# Side-chain replacements in a minibinder against PTS sugar transporter subunit IIB

The target is PTS sugar transporter subunit IIB from Bacillaceae.

Target sequence: MKILLCCAAGMSTSIIVKKMQASAESQGKQYMIKAVDQGKAEDDIKDCDVVLLGPQIRFSLPRFQELGKQYNVPVEVINQMHYGMCNGEAILQHAESMVSKA

Starting binder sequence: SSRALDIILDVHEKIMKRLSTLNLKEARELIERGRREIIRRLREEGIEVSPEVERLIDNAMGEALDWFKVLLEERRAAGGGKEVEEELEELEN

Here is the predicted structure of the unmutated complex.
């Protein structure tokens, strides 16, 4: 599974990616998890399975969902509490639920 | 450089986890203590605070303050009182 994180903040995103990778590895899963700025995300969205947006850019959700629909890629916003707590396990579960709903 | 970033991210995460219960004055104090803690830990390990490391520290502290603004906006949306409005005005200048 290929997960694209689109966030406004590099430090928090780095922590979250690391924790999501650790959670996936502990479950024996080899996911590709990539973080990009929202300005660069449009080039990457076509090659991923799901997109998660940081809460700071939730206003961009309609635009990214429109683009995601073009490539059959679900787009949702990361839960604010999970983001603030850097809860990589919960964010990974969120991404996994998006694939099963598609 | 890898070790310096690890220290910065560790402190940034601890700050992020505490911001939801703070007011603006407390958040600024926490962020400033976090900055000092990063510098202390870098010195303890003999790591030079180069211009690049300073930029990373500034980014991490700035991102924490930006996240606090998001939390404060959420409090306003949830019916935050006069104090929350004043804090938002102060941050927006």
């Amino acid at each position: 599974m290929k997960i694209l994180l689109c966030c406004a903040a590099g430090m928090s995103t780095s922590i979250i990616v690391k924790k999501m990778q650790a959670s996936a590895e502990s479950q024996g899963k080899q996911y590709m998890i990539k973080a990009v700025d929202q300005g660069k995300a449009e080039d990457d969205i076509k090659d991923c399975d799901v997109v998660l947006l940081g809460p700071q850019i939730r206003f961009s959700l309609p635009r990214f969902q429109e683009l995601g629909k073009q490539y059959n890629v679900p787009v949702e916003v990361i839960n604010q509490m999970h983001y603030g707590m850097c809860n990589g396990e919960a964010i990974l579960q969120h991404a996994e639920s998006m694939v099963s709903k598609a | 450089s890898s070790r310096a970033l690890d220290i910065i991210l560790d402190v940034h995460e601890k700050i992020m986890k505490r911001l939801s219960t703070l007011n603006l004055k407390e958040a600024r104090e926490l962020i400033e203590r976090g900055r000092r803690e990063i510098i202390r830990r870098l010195r303890e390990e003999g790591i030079e605070v180069s211009p690049e490391v300073e930029r990373l520290i500034d980014n991490a502290m700035g991102e924490a303050l930006d996240w606090f603004k998001v939390l404060l906006e959420e409090r306003r949306a949830a019916g935050g009182g006069k104090e929350v409005e004043e804090e938002l005005e102060e941050l927006e200048n």

Every structure and binding verdict here comes from computed predictions, not measurements.

## Round 1: M16→L + R43→K

Binder M16, in helix 1, rests against target Y83, while R43, in helix 2, makes no lasting target contact. The predicted verdict on this variant is strongly detrimental. No reliable bound arrangement emerges. Branched leucine may fit Y83 less well than flexible methionine, but the two replacements are not tested separately.

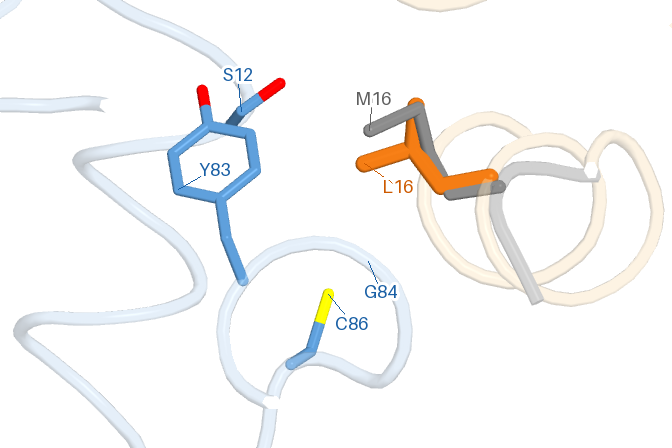
M16→L, with the old side chain gray, the new one orange, and target S12, Y83, G84 and C86 blue. Each close-up shows one of several predicted models, with close polar atoms joined by dashes; some don't hold up in repeat predictions, and the text doesn't count them.

## Round 2: N59→K + G62→A

In binder helix 3, N59 grazes target M11, and G62 has no steady partner on the target. Following these replacements, the complex shows improved predicted binding, and the variant becomes the parent sequence, on which further replacements are made.

K59 now lies against M11, while A62 stays off the target. Lysine's long hydrocarbon stem may help cover the methionine, and alanine may steady the helix; either could account for the gain.

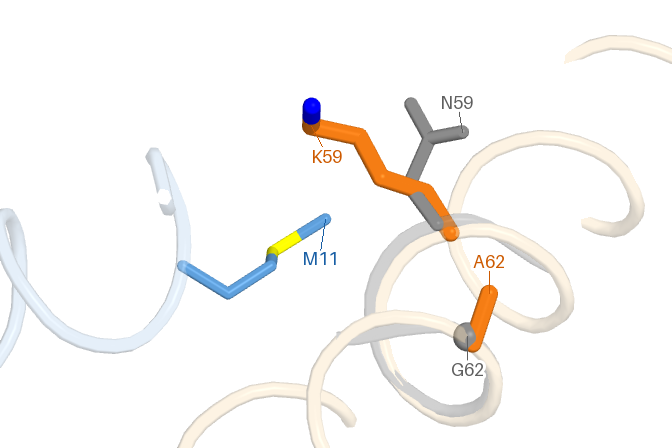
N59→K + G62→A, with target M11.

## Round 3: P51→E

Binder P51 sits in helix 3, away from the interface. This binder is predicted to bind about as strongly as the parent sequence, which is kept. E51 also misses the target, probably explaining the indifference.

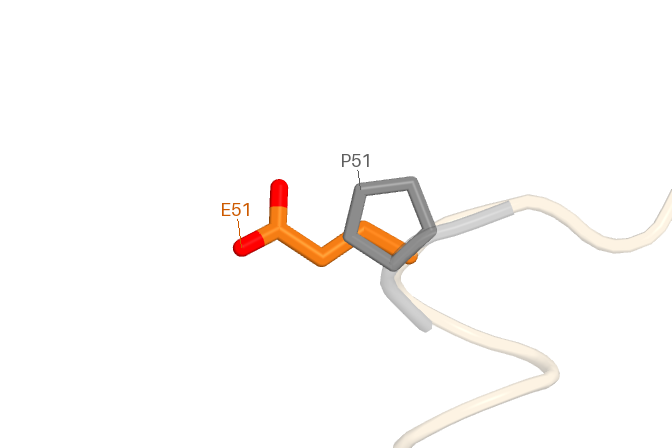
P51→E, with no target residue near enough to draw.

## Round 4: K17→D

Binder K17, in helix 1, touches target M85 and lies near the like charge of target K19. The computed verdict is strongly detrimental, and the parent sequence stays. The variant cannot be placed with confidence, although an acid should relieve the repulsion. Losing lysine's contact with M85 may matter more, but the contacts do not settle this.

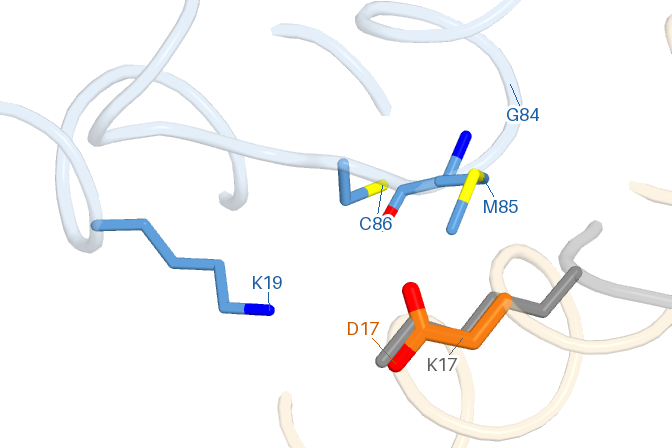
K17→D, with target K19, G84, M85 and C86.

## Round 5: L71→H

Binder L71, in helix 3, leans on target Q80. Following the replacement, predicted binding is severely impaired, so leucine stays. No dependable complex is found; perhaps a rigid, polar ring cannot reproduce leucine's nonpolar fit against the glutamine.

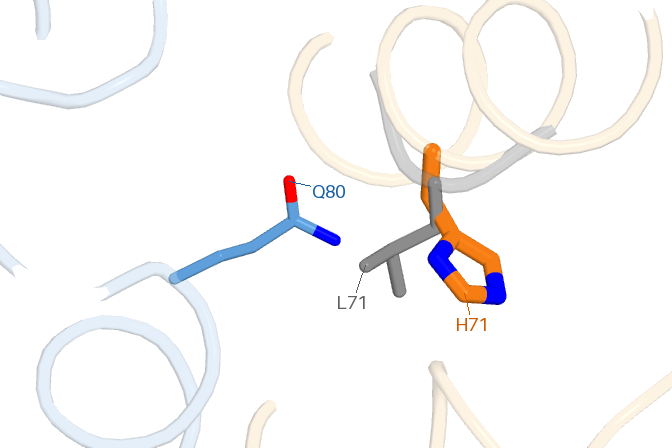
L71→H laid onto the parent sequence's pose, with target Q80.

## Round 6: K17→V + K59→V

Binder K17 and K59 touch target M85 and M11, respectively. This binder is expected to bind far more weakly than the parent sequence and is dropped. Each valine keeps that methionine partner, so the contacts do not explain the loss. Valine's shorter reach or poor helix propensity could matter at either site.

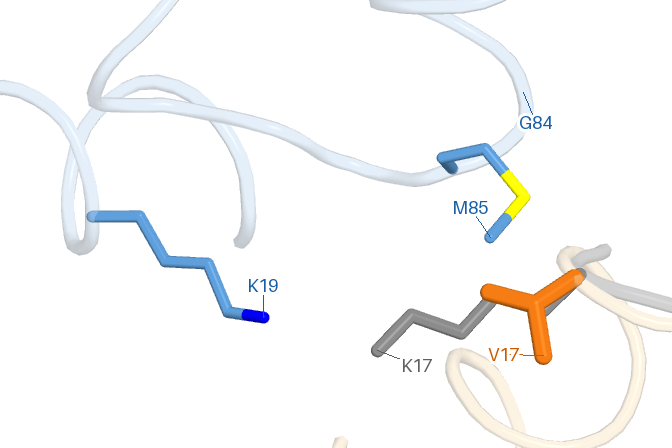
K17→V, with target K19, G84 and M85.

## Round 7: K17→R + L71→H

Binder K17 meets target M85, and L71 meets target Q80. The pair is predicted to be highly detrimental and is discarded. It yields no trustworthy arrangement, but neither does L71→H alone, so little is learned about arginine.

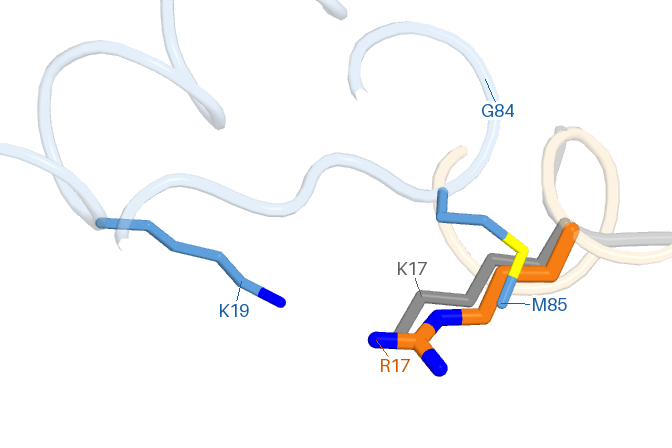
K17→R, with target K19, G84 and M85.

## Round 8: L5→F

Binder L5, early in helix 1, contacts target M11. With phenylalanine there, modelled binding is essentially unchanged, and the parent sequence stands. F5 reaches target M11 and S14, binder L9 also gains S14, and binder E74 settles against target Q80. Extra contacts evidently need not improve a prediction.

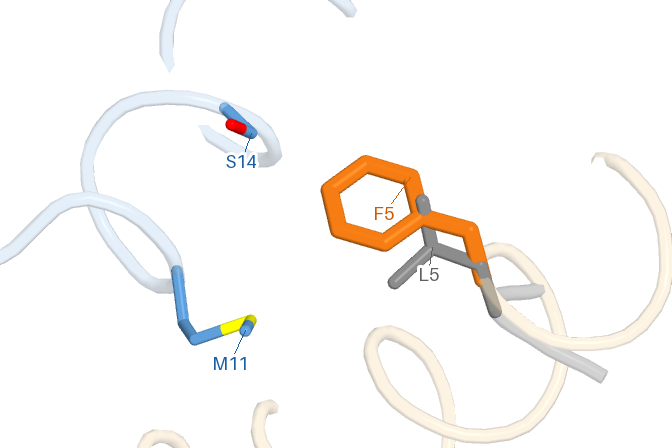
L5→F, with target M11 and S14.

## Round 9: E13→D

Binder E13, in helix 1, lies against target I15 and C86 and forms a salt bridge with target K19. This binder is predicted to bind much more weakly than the parent sequence, so glutamate stays. Its placement becomes uncertain. Aspartate keeps the charge but is one carbon shorter, suggesting that reach matters.

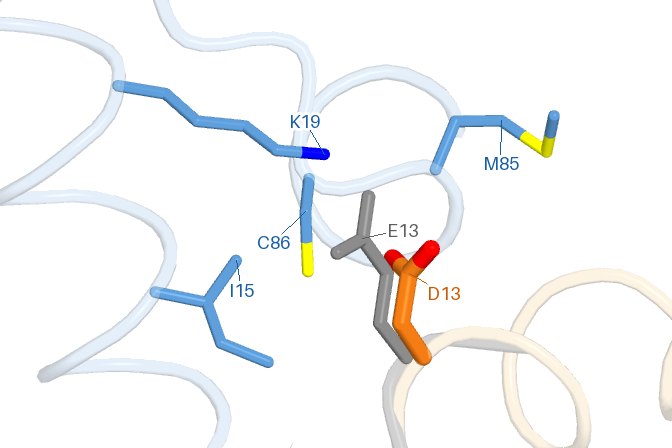
E13→D, with target I15, K19, M85 and C86.

## Round 10: E13→D + L71→M

Binder E13 pairs with target K19, while L71 rests on target Q80. The modelled verdict is strongly detrimental, and neither replacement is kept. No convincing complex emerges. E13→D alone suffices for that, leaving methionine's effect unknown.

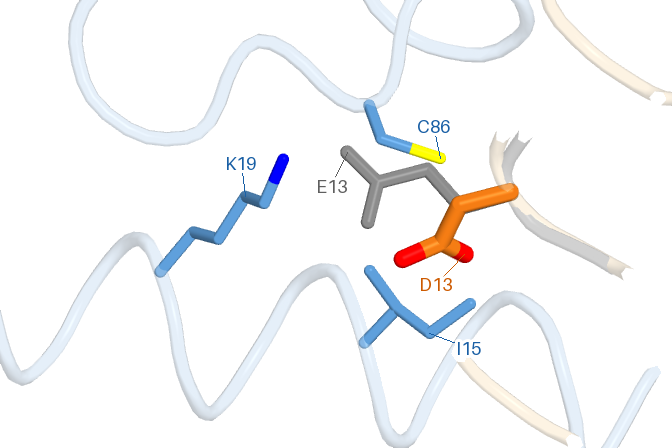
E13→D laid onto the parent sequence's pose, with target I15, K19 and C86.

## Round 11: E13→K

This replacement reverses the charge of binder E13, the partner of target K19. Afterwards, predicted binding is greatly impaired, and the variant is set aside. It has no well-defined position on the target. Lysine probably repels K19; together with the aspartate result, this suggests that both length and negative charge count.

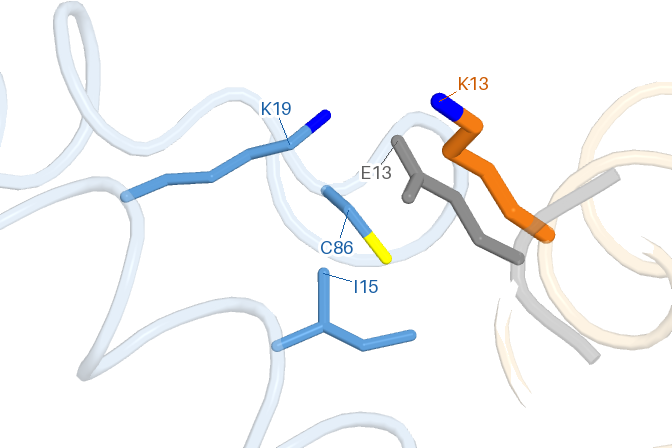
E13→K, with target I15, K19 and C86.

## Round 12: K17→E + L71→F

Binder K17 sits by target M85 and K19, and L71 by target Q80. This binder is computed to bind far more weakly than the parent sequence, which remains. Without a reliable complex or single replacements to compare, neither the charge reversal nor the bulky ring can be singled out.

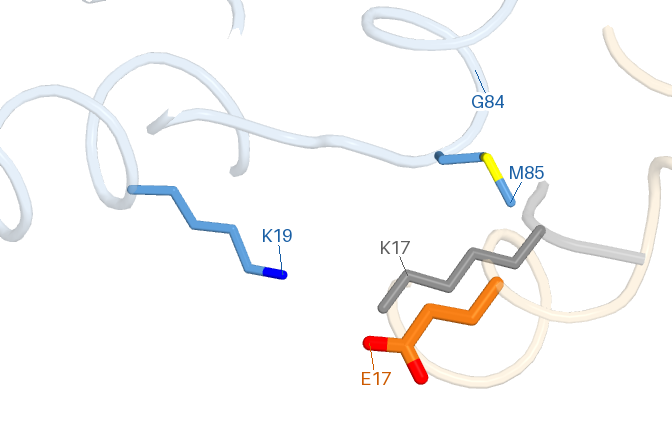
K17→E, with target K19, G84 and M85.

## Round 13: L9→M

Binder L9, in helix 1, nestles against target M11 and I15. The predicted verdict is detrimental, so leucine is retained. M9 keeps both partners and adds target S14. Binder I8 gains contact with M11, but binder L56 and K59 lose theirs, suggesting that packing around M11 shifts at the expense of helix 3.

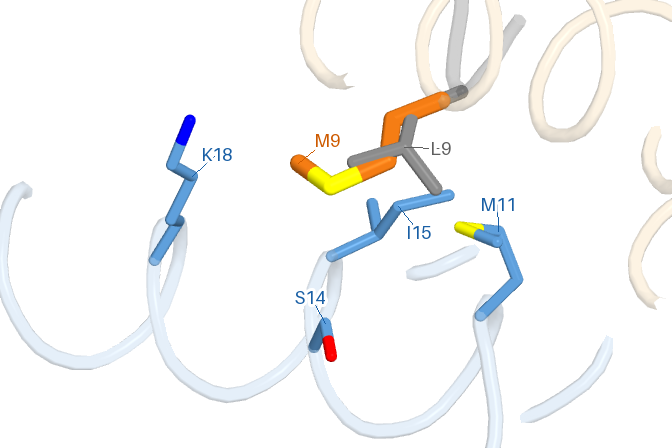
L9→M, with target M11, S14, I15 and K18.

## Round 14: E63→D

Binder E63, in helix 3, touches target A9 and M11 and hydrogen-bonds to the backbone of G10 and M11. Following the replacement, the complex shows sharply impaired predicted binding, and glutamate stays.

D63 touches G10 and keeps only the hydrogen bond to M11, while binder K59 gains one to the backbone of target A9. Backbone NH groups at the start of a helix welcome a carboxylate, and aspartate is probably too short to engage them fully.

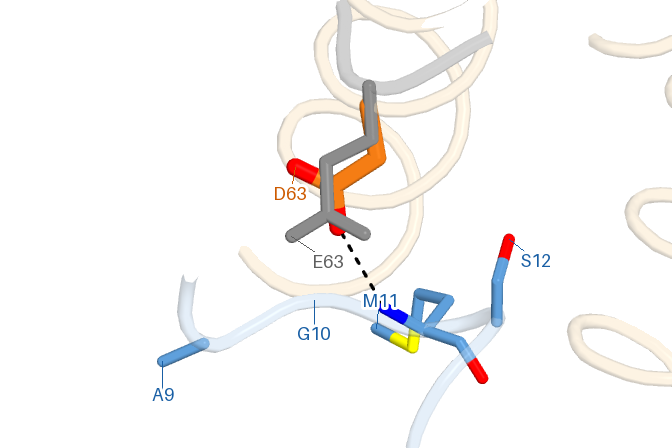
E63→D, with target A9, G10, M11 and S12.

## Round 15: E63→L

Leucine replaces binder E63, which engages the backbone of target G10 and M11. This binder is expected to bind much more weakly than the parent sequence and is dropped. No credible bound arrangement remains, plausibly because leucine's side chain cannot accept those hydrogen bonds.

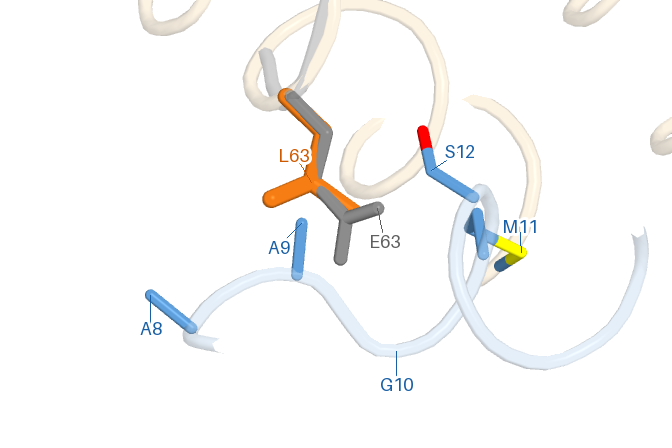
E63→L laid onto the parent sequence's pose, with target A8 through S12.

## Round 16: V70→F

In the parent sequence, V70 of binder helix 3 only brushes target Q56 and Q80. The computed verdict is beneficial, and this variant becomes the parent sequence. F70 presses against target P55, Q56 and Q80, although binder E74 loses a hydrogen bond to Q80. The broad ring likely fills space that valine leaves open, and proline is a good partner for an aromatic face.

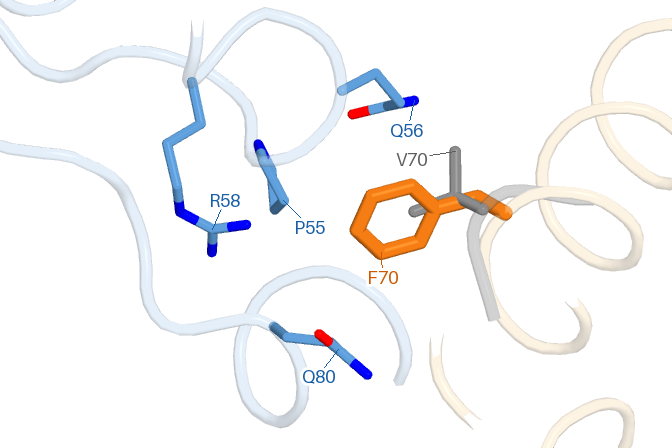
V70→F, with target P55, Q56, R58 and Q80.

## Round 17: K17→Q + E63→N

Binder K17 touches target M85, and E63 holds the backbone of target G10 and M11. After both replacements, modelled binding is severely impaired, and neither is kept.

Q17 still touches M85 and adds a hydrogen bond to its backbone. N63 bonds to target M11 and S12 but no longer to G10. Lost reach and charge at position 63 would fit the earlier results, though Q17 may contribute.

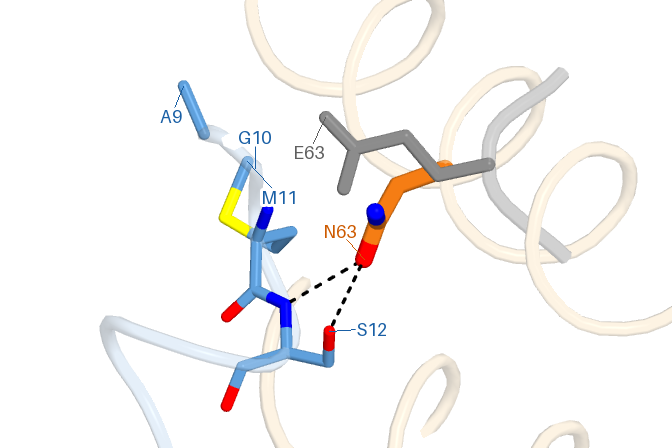
E63→N, with target A9, G10, M11 and S12.

## Round 18: K59→R + L71→Y

Binder K59 flanks target M11, and L71 adjoins target Q80. This binder is predicted to bind far more weakly than the parent sequence and is discarded. Its docking is uncertain, as with the other rings tried at position 71. That hints at a shape constraint, but arginine's part is not isolated.

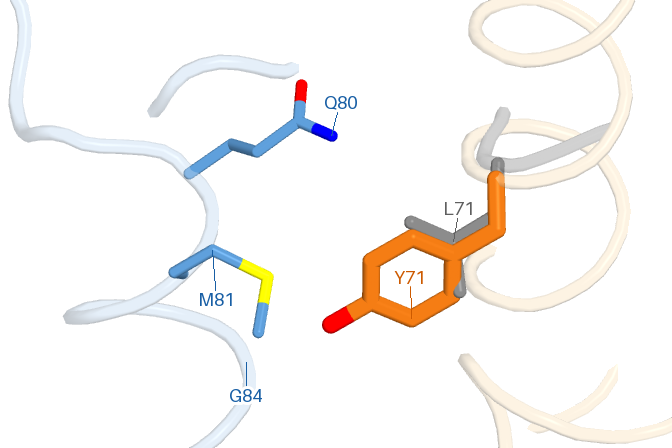
L71→Y, with target Q80, M81 and G84.

## Round 19: W67→F

Binder W67, in helix 3, spans target P55, Q56, Q80, Y83 and G84. The predicted verdict is detrimental, so tryptophan stays. F67 retains Q56, Y83 and G84 but loses P55 and Q80, presumably because a single ring cannot cover the whole patch.

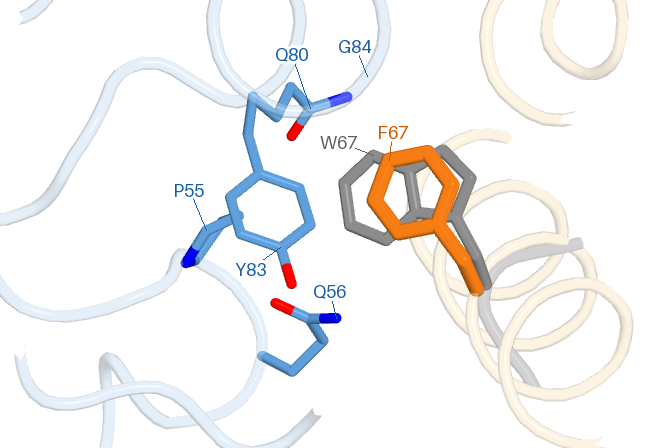
W67→F, with target P55, Q56, Q80, Y83 and G84.

## What the predictions favor

The best design carries N59→K + G62→A + V70→F. It has a confidently modelled interface and is predicted to bind far better than the starting binder.

Final binder sequence: SSRALDIILDVHEKIMKRLSTLNLKEARELIERGRREIIRRLREEGIEVSPEVERLIDKAMAEALDWFKFLLEERRAAGGGKEVEEELEELEN

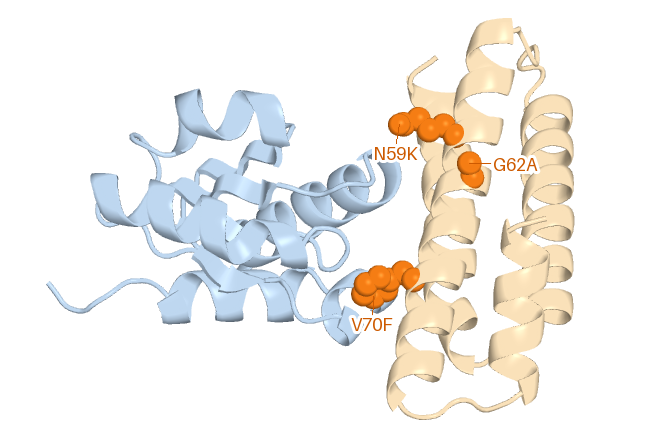
The final complex, with the target pale blue, the binder pale orange, and side chains that differ from the start as orange spheres.

The predictions favor a binder that surrounds target M11 with side chains from two helices: L9, H12, L56, K59 and A60. They also favor two long acidic anchors, E13 for target K19 and E63 for the backbone of target G10 and M11. Large aromatics, W67 and F70, suit the target patch around P55, Q56 and Q80, with L71 alongside. Binder K17 is best kept against target M85 despite the nearby positive charge, as is M16 against target Y83, though the evidence for M16 comes only from a paired replacement.

The predictions disfavor shortening either glutamate or giving up its negative charge, shrinking W67, and exchanging L9 for methionine. Rings at binder position 71 also look best avoided, most clearly histidine, the only one tested alone.